# A minibinder on the amino-terminal helices of a ferric uptake regulator

The binder covered the first two helices of its target and the loop between them, a surface with a nonpolar centre, a glutamine to one side and several lysines around the rim. The target was the ferric uptake regulation protein from an unclassified member of the candidate division Zixibacteria.

Target sequence: MHKTLGTFAKYLKAQKLKFTKERGAVLQEMFLHRGHLEAEDLLYSLRRKKKGASRATVYRTLELLMDSGIVRKVDLGHGHSHYELVLDHPHHEHMVCVNCGKVLEFSDKKIEMALKRLCKKSRFEHTSHHFQVFGYCDKCRRTKTQEE

Starting binder sequence: RKRYTREEIERKFEKMKKLFDKVYKKSKDRELLEELLSAIIFIMMNLELGIFDDEDDDEEDEEEFQETFEMALDILEELENQ

In silico complex, binder last:
Amino acid sequence: MHKTLGTFAKYLKAQKLKFTKERGAVLQEMFLHRGHLEAEDLLYSLRRKKKGASRATVYRTLELLMDSGIVRKVDLGHGHSHYELVLDHPHHEHMVCVNCGKVLEFSDKKIEMALKRLCKKSRFEHTSHHFQVFGYCDKCRRTKTQEE
Amino acid sequence: RKRYTREEIERKFEKMKKLFDKVYKKSKDRELLEELLSAIIFIMMNLELGIFDDEDDDEEDEEEFQETFEMALDILEELENQ
């Protein structure tokens, strides 16, 4: 939490922006929910708690969080964008079932090392990565085979 | 209404962060815990942004910080007494 807040504060300072309680409410919901959040779920939760965050404030704050590198947008294949704190999932990649939308999170040091080597070989300074593997989960794979 | 010096805030805030972990595990007053967390995030962010740097600070911003800090101390005391 402290390093994440420090990174965001450094970004806001460089942009000459203030940290308001409204922006704090958005960030706090990200810490409390520990996972993937849609912007509309975030907005609903804040309104239910009477925090007074407008739709514009929620989306703008998510943009600032993404631009600072502490939040990333994740496409889980359902037509709804999700947001997550980078520090909660620093090395989590996703296997996404194209049929039911089940998400399996994984990380692998060999994959991490391969990506690092590829970036170094190309003289590319990477800051982050993520990728998704699309396919069929065990249930959907078995169901698809039976129906045929 | 008491105004805290920078040194008092830094010292008391370090203690507040340590005690927060303890009260978070102990208390079931979720609303009060979330208010304390909100205040801690606000305090930490503004300290990192340099609220006590003398340049161009808005007096309203410092007043809001002081009120939030006092509120956080009051909330923490209430949670400790539960």

The structures, and the binding outcomes drawn from them, were computed rather than measured.

The 82-residue binder laid its second helix across target Leu5, Ala9 and Phe19, while the following loop and third helix met target Lys13, Lys18 and Lys21. Each variant was made from, and compared with, the best design so far, called the baseline.

## The binding face of the second helix

The first variant changed glutamate 34 to aspartate, methionine 45 to phenylalanine and glutamate 48 to isoleucine, and was predicted to bind far more weakly. Binder Met45 had rested against target Leu5, Phe8, Ala9 and Phe19, where a rigid ring may have fitted poorly. However, the variant could not be placed reliably on the target, and no single edit could be blamed.

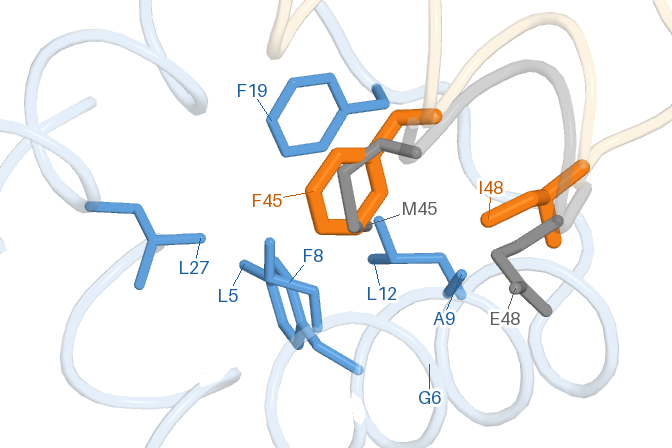
Methionine 45 to phenylalanine and glutamate 48 to isoleucine, with old side chains gray, new ones orange, and target residues including Leu5, Ala9 and Phe19 blue. These views use one predicted model apiece and draw its polar contacts as dashes; the text goes by what most predictions agree on, which may be fewer bonds.

Changing glutamate 34 to aspartate alone left predicted binding about the same. The shorter acid lost contact with target Leu32 but kept the salt bridge to Lys49 and the hydrogen bond from its own backbone to Gln28. By itself, then, it did not account for the preceding loss.

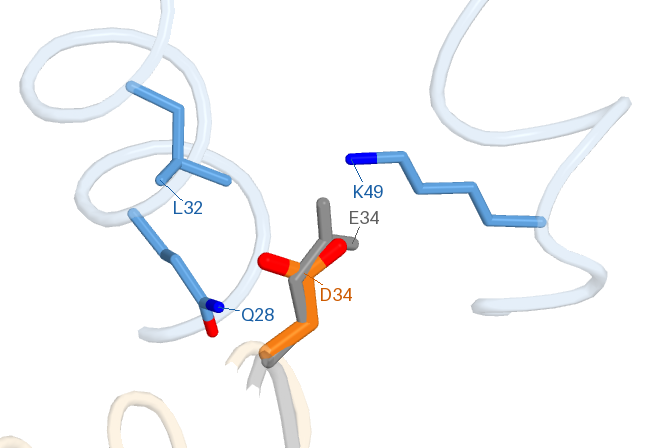
Glutamate 34 to aspartate, beside target Gln28, Leu32 and Lys49.

A variant combining glutamate 34 to alanine, methionine 45 to histidine and glutamate 48 to aspartate was predicted to bind about as tightly as the baseline. Binder Ala34 gave up the salt bridge and lay against target Gln28, Phe31 and Leu32. The binder shifted, and its His45 hydrogen-bonded to the target backbone at Ala9 and Leu17, so new contacts may have offset lost ones.

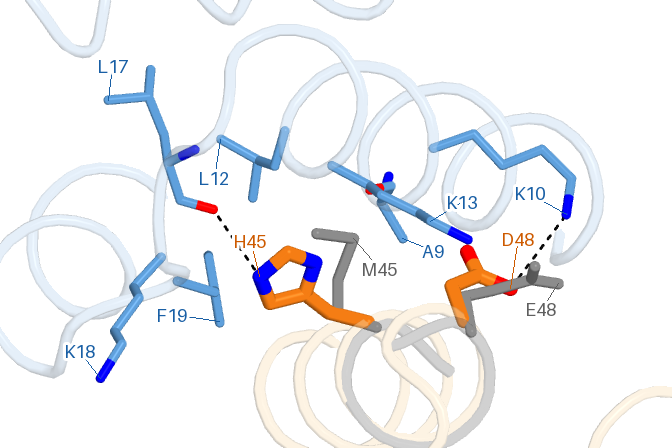
Methionine 45 to histidine and glutamate 48 to aspartate near target Ala9, Lys13 and Leu17, with the old binder laid onto the new pose.

With serine 38 to glutamate, isoleucine 41 to valine and phenylalanine 42 to aspartate, the binder was predicted to bind far more weakly. No dependable arrangement of the complex emerged. Binder Ile41 and Phe42 had both leaned on target Phe19, so trimming one and charging the other plausibly stripped away nonpolar contact, though the edits were not separated.

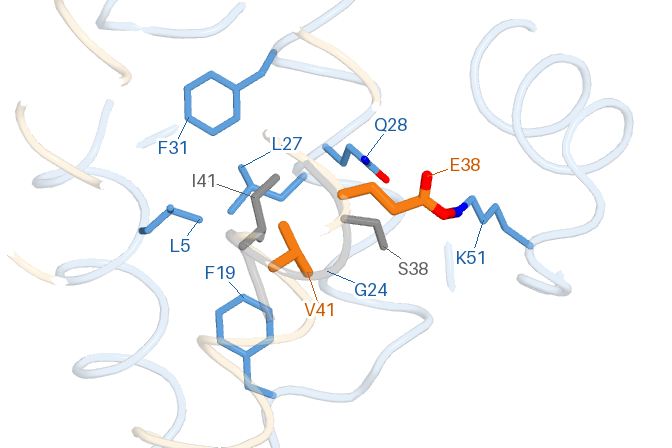
Isoleucine 41 to valine and serine 38 to glutamate, with target Leu5, Phe19 and Gln28.

Changing glutamate 34 to serine, methionine 45 to glutamate and asparagine 46 to glutamate gave a variant predicted to bind much more weakly. Its position on the target was uncertain. Two new acids near target Phe19 may have been costly to withdraw from water, and serine could not preserve the salt bridge to target Lys49.

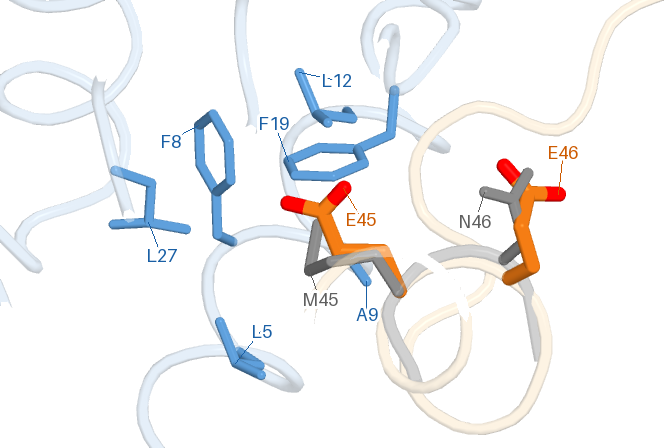
Methionine 45 to glutamate and asparagine 46 to glutamate near target Leu5, Ala9 and Phe19, with the variant laid onto the earlier design's pose.

After the single edit of phenylalanine 42 to methionine, the binder was predicted to bind more weakly. The ring had touched both Phe19 and Lys21 of the target, whereas methionine reached only Phe19. Binder Asp61 and Glu64 also lost their contacts with target Lys18 and Lys21, suggesting that the ring helped seat this edge of the interface.

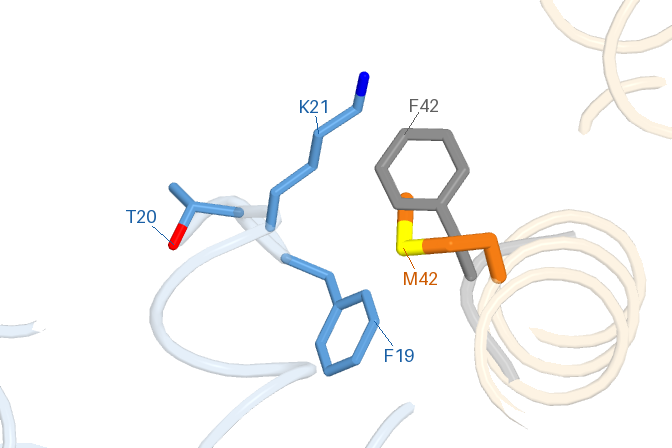
Phenylalanine 42 to methionine, against target Phe19, Thr20 and Lys21.

## The nonpolar centre around target Phe19

Methionine 45 to valine made little difference to predicted binding. Valine lost target Phe8 but still met Leu5, Ala9 and Phe19, so methionine's full reach seemed unnecessary.

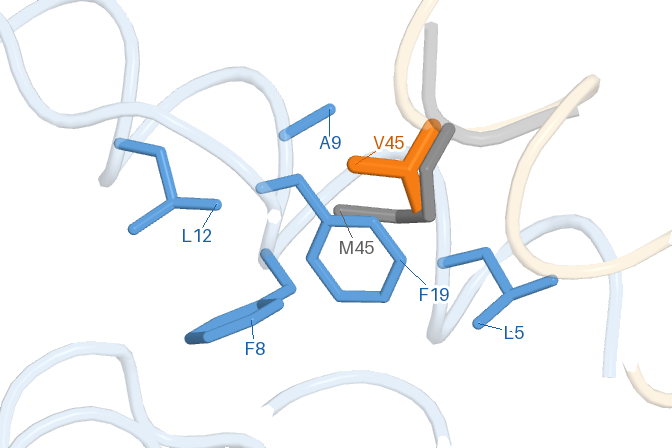
Methionine 45 to valine, among target Leu5, Phe8, Ala9 and Phe19.

The variant with methionine 45 to tryptophan was predicted to bind far more weakly. The indole left target Leu5 and Ala9, reached Leu12, Lys18 and Arg23, and hydrogen-bonded to the backbone of Leu17. The binder shifted, parting its Ile41 from target Phe19 and its Phe42 from target Lys21. The bulky ring apparently gained contacts at its neighbours' expense.

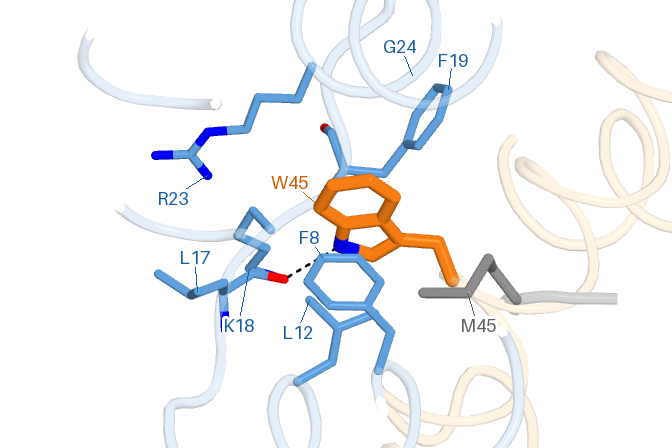
Methionine 45 to tryptophan, with target Phe8, Leu12, Leu17, Phe19 and Arg23.

Leucine 37 to histidine, methionine 44 to leucine and methionine 45 to phenylalanine together produced a binder predicted to bind much more weakly. It had no trustworthy placement from which to read contacts. A large ring at binder position 45 was again a suspect, although the other edits could have contributed.

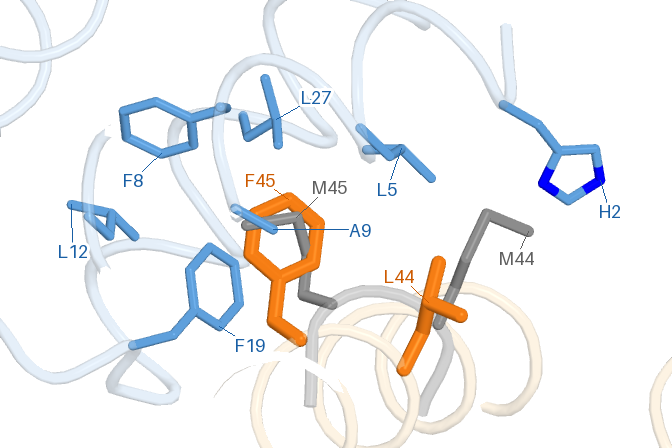
Methionine 45 to phenylalanine and methionine 44 to leucine, near target His2, Leu5 and Phe19.

## Gln28 and Lys21 on the target's second helix

With leucine 37 to glutamine, the binder was predicted to bind more tightly. Leucine had lain against target Met1, Gln28 and Leu32. Glutamine exchanged that packing for a hydrogen bond to Gln28, while binder Ile41 gained contact with target Phe31. An amide can both donate and accept hydrogen bonds, which probably made it a better partner for the target's own amide. This variant became the baseline.

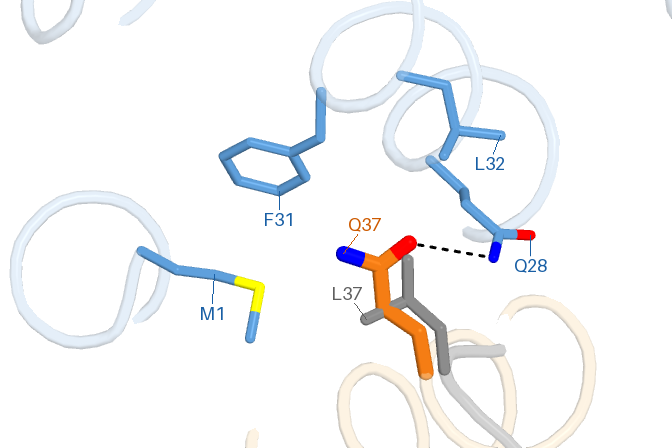
Leucine 37 to glutamine, beside target Met1, Gln28, Phe31 and Leu32.

Threonine 68 to tryptophan, in the binder's third helix, gave a variant predicted to bind more weakly. Threonine had touched and hydrogen-bonded to target Lys21. Tryptophan only grazed that lysine, and binder Glu64 lost contact with it too. A small hydroxyl group appeared to suit the lysine better than a large ring.

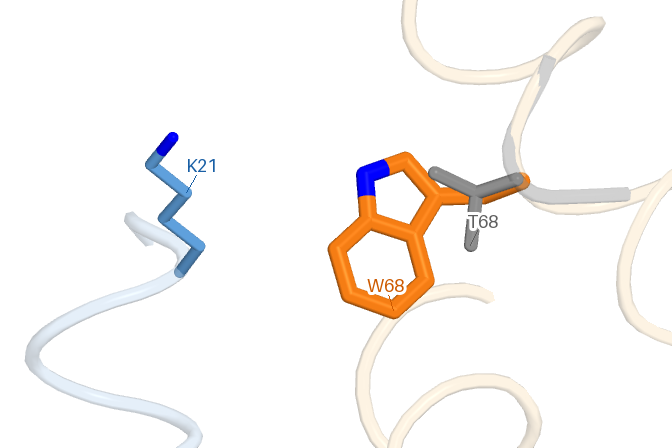
Threonine 68 to tryptophan, next to target Lys21.

The variant carrying serine 38 to glycine was predicted to bind more tightly. Both residues merely brushed target Gln28, so the contacts did not explain the gain. Gly38 joined Gln37 in the baseline.

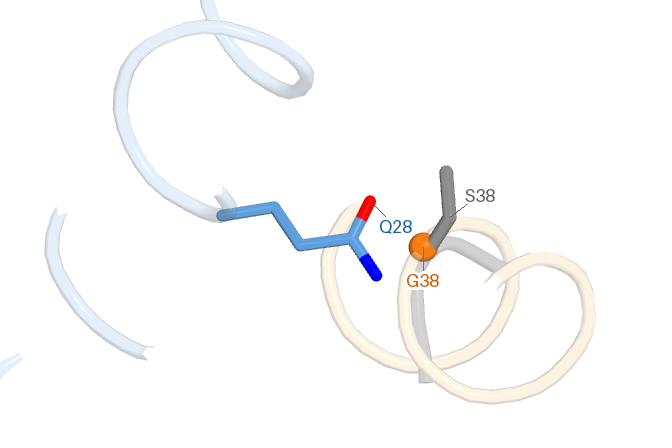
Serine 38 to glycine, next to target Gln28.

## The flanks of the nonpolar centre

Predicted binding was essentially unchanged by methionine 44 to glutamate. The acid stayed against target Leu5 and replaced packing against His2 with a hydrogen bond. This position seemed to tolerate a charge, but the edit was not kept.

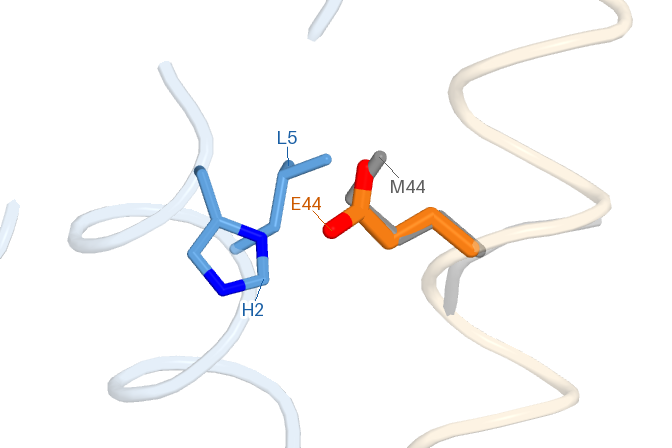
Methionine 44 to glutamate, with target His2 and Leu5.

Changing leucine 49 to glutamine yielded a binder predicted to bind more weakly. Leucine had nestled among target Ala9, Leu12, Lys13 and Phe19. Glutamine kept only the Ala9 packing, though it hydrogen-bonded to the target backbone at Leu17 and Phe19. Binder Asp58 also lost its salt bridge to target Lys18, and the new bonds apparently did not repay these losses.

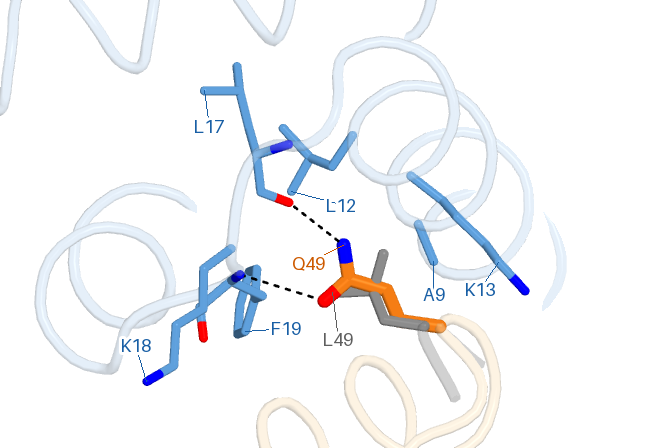
Leucine 49 to glutamine, among target Ala9, Leu12, Leu17 and Phe19.

With lysine 17 to tyrosine in its first helix, the binder was predicted to bind about as tightly as before. Lysine had scarcely reached target His2, whereas tyrosine lay against Met1 and His2 and hydrogen-bonded to the His2 backbone. Chain ends are often mobile, which may be why these contacts added so little.

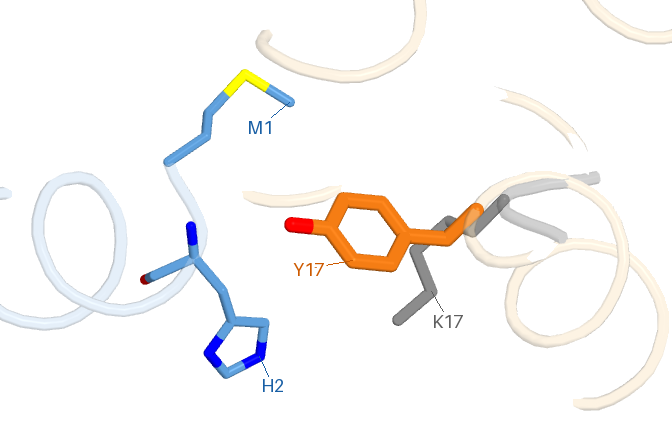
Lysine 17 to tyrosine, beside target Met1 and His2.

Glutamine 37 to histidine left predicted binding level with the baseline. Histidine preserved the hydrogen bond to target Gln28 and added packing against Gln28 and Leu32, while binder Ile41 lost target Leu5. Either polar side chain seemed able to serve here, and the baseline kept glutamine.

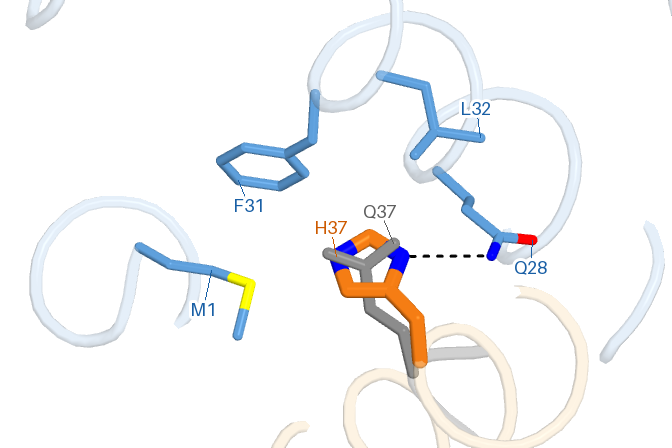
Glutamine 37 to histidine, with target Gln28, Phe31 and Leu32.

## Where the target's first helix meets the loop

Methionine 45 to tryptophan, now made alongside binder Gln37 and Gly38, gave a variant predicted to bind far more weakly. Methionine had still occupied the patch of target Leu5, Phe8, Ala9 and Phe19. With tryptophan, no convincing complex formed in the prediction, reinforcing the inference that this site lacked room for an indole.

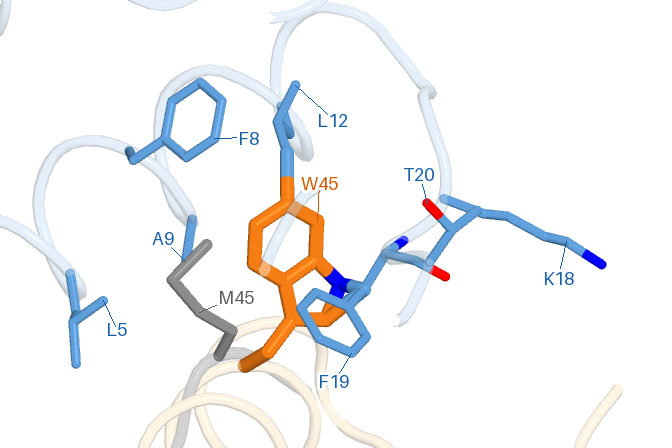
Methionine 45 to tryptophan, near target Leu5, Phe8, Ala9 and Phe19.

A variant combining lysine 26 to tyrosine, methionine 45 to glycine and leucine 49 to glutamine was predicted to bind more tightly, and became the baseline. Binder position 26 made no consistent target contact before or after, and Gly45 only skimmed target Ala9 and Phe19. Binder Gln49 hydrogen-bonded to the target backbone at Ala9, Leu17 and Phe19, bonded through its own backbone to Lys13, and fitted against Ala9, Lys13, Lys18 and Phe19.

Gln49 had been unfavorable while Met45 stood one helical turn away, so removing that side chain may have let the amide settle against the target loop. This remained an inference, since neither Gly45 nor Tyr26 was tried alone.

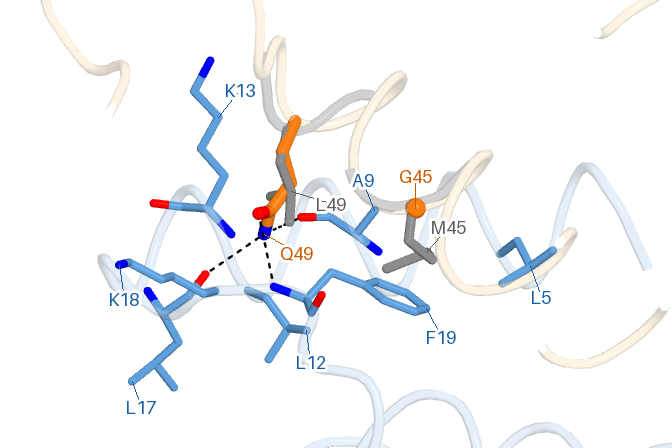
Leucine 49 to glutamine and methionine 45 to glycine, with target Ala9, Lys13, Leu17 and Phe19.

## The interface as a whole

That variant was the best overall. It carried Tyr26, Gln37, Gly38, Gly45 and Gln49, and was predicted to bind far more tightly than the starting design, with a confidently modelled interface.

Final binder sequence: RKRYTREEIERKFEKMKKLFDKVYKYSKDRELLEELQGAIIFIMGNLEQGIFDDEDDDEEDEEEFQETFEMALDILEELENQ

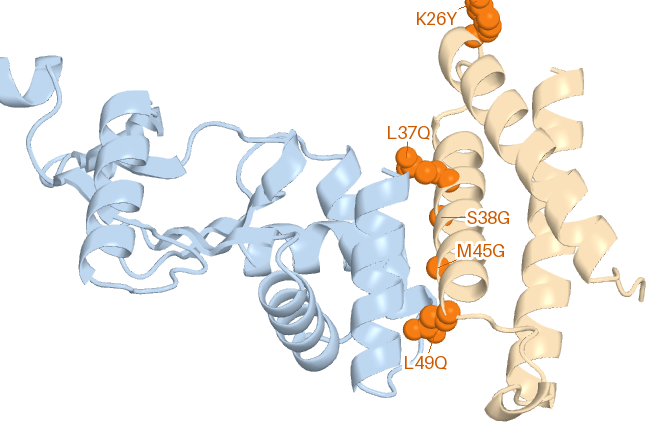
The whole final complex, with the target pale blue, the binder pale orange and the side chains that differ from the start as orange spheres.

The predictions favored a helix with a nonpolar middle and a hydrogen-bonding side chain toward each end. In the middle, binder Ile41 spanned target Leu5, Phe19 and Phe31, and an aromatic Phe42 lay against target Thr20 and Lys21. At one end, binder position 37 did best with glutamine or histidine bonded to target Gln28, and glycine was preferred to serine at 38. At the other, binder Gln49 engaged the target backbone, but was favored only in the combination that included Gly45. Beside Met45, leucine did better.

Around the rim, the favored design paired its acidic Glu34, Asp53 and Asp61 with target Lys49, Lys13 and Lys18, respectively, and offered the small hydroxyl of Thr68 to target Lys21. Binder positions 17, 34 and 44 tolerated other side chains without gain.

The predictions disfavored tryptophan at binder position 45 or 68 and methionine in place of Phe42. Less certainly, because those edits came in groups, they also disfavored phenylalanine at 45 and acids facing target Phe19. Added bulk and added contacts did not by themselves improve predicted binding, and the value of a side chain appeared to depend on what stood beside it.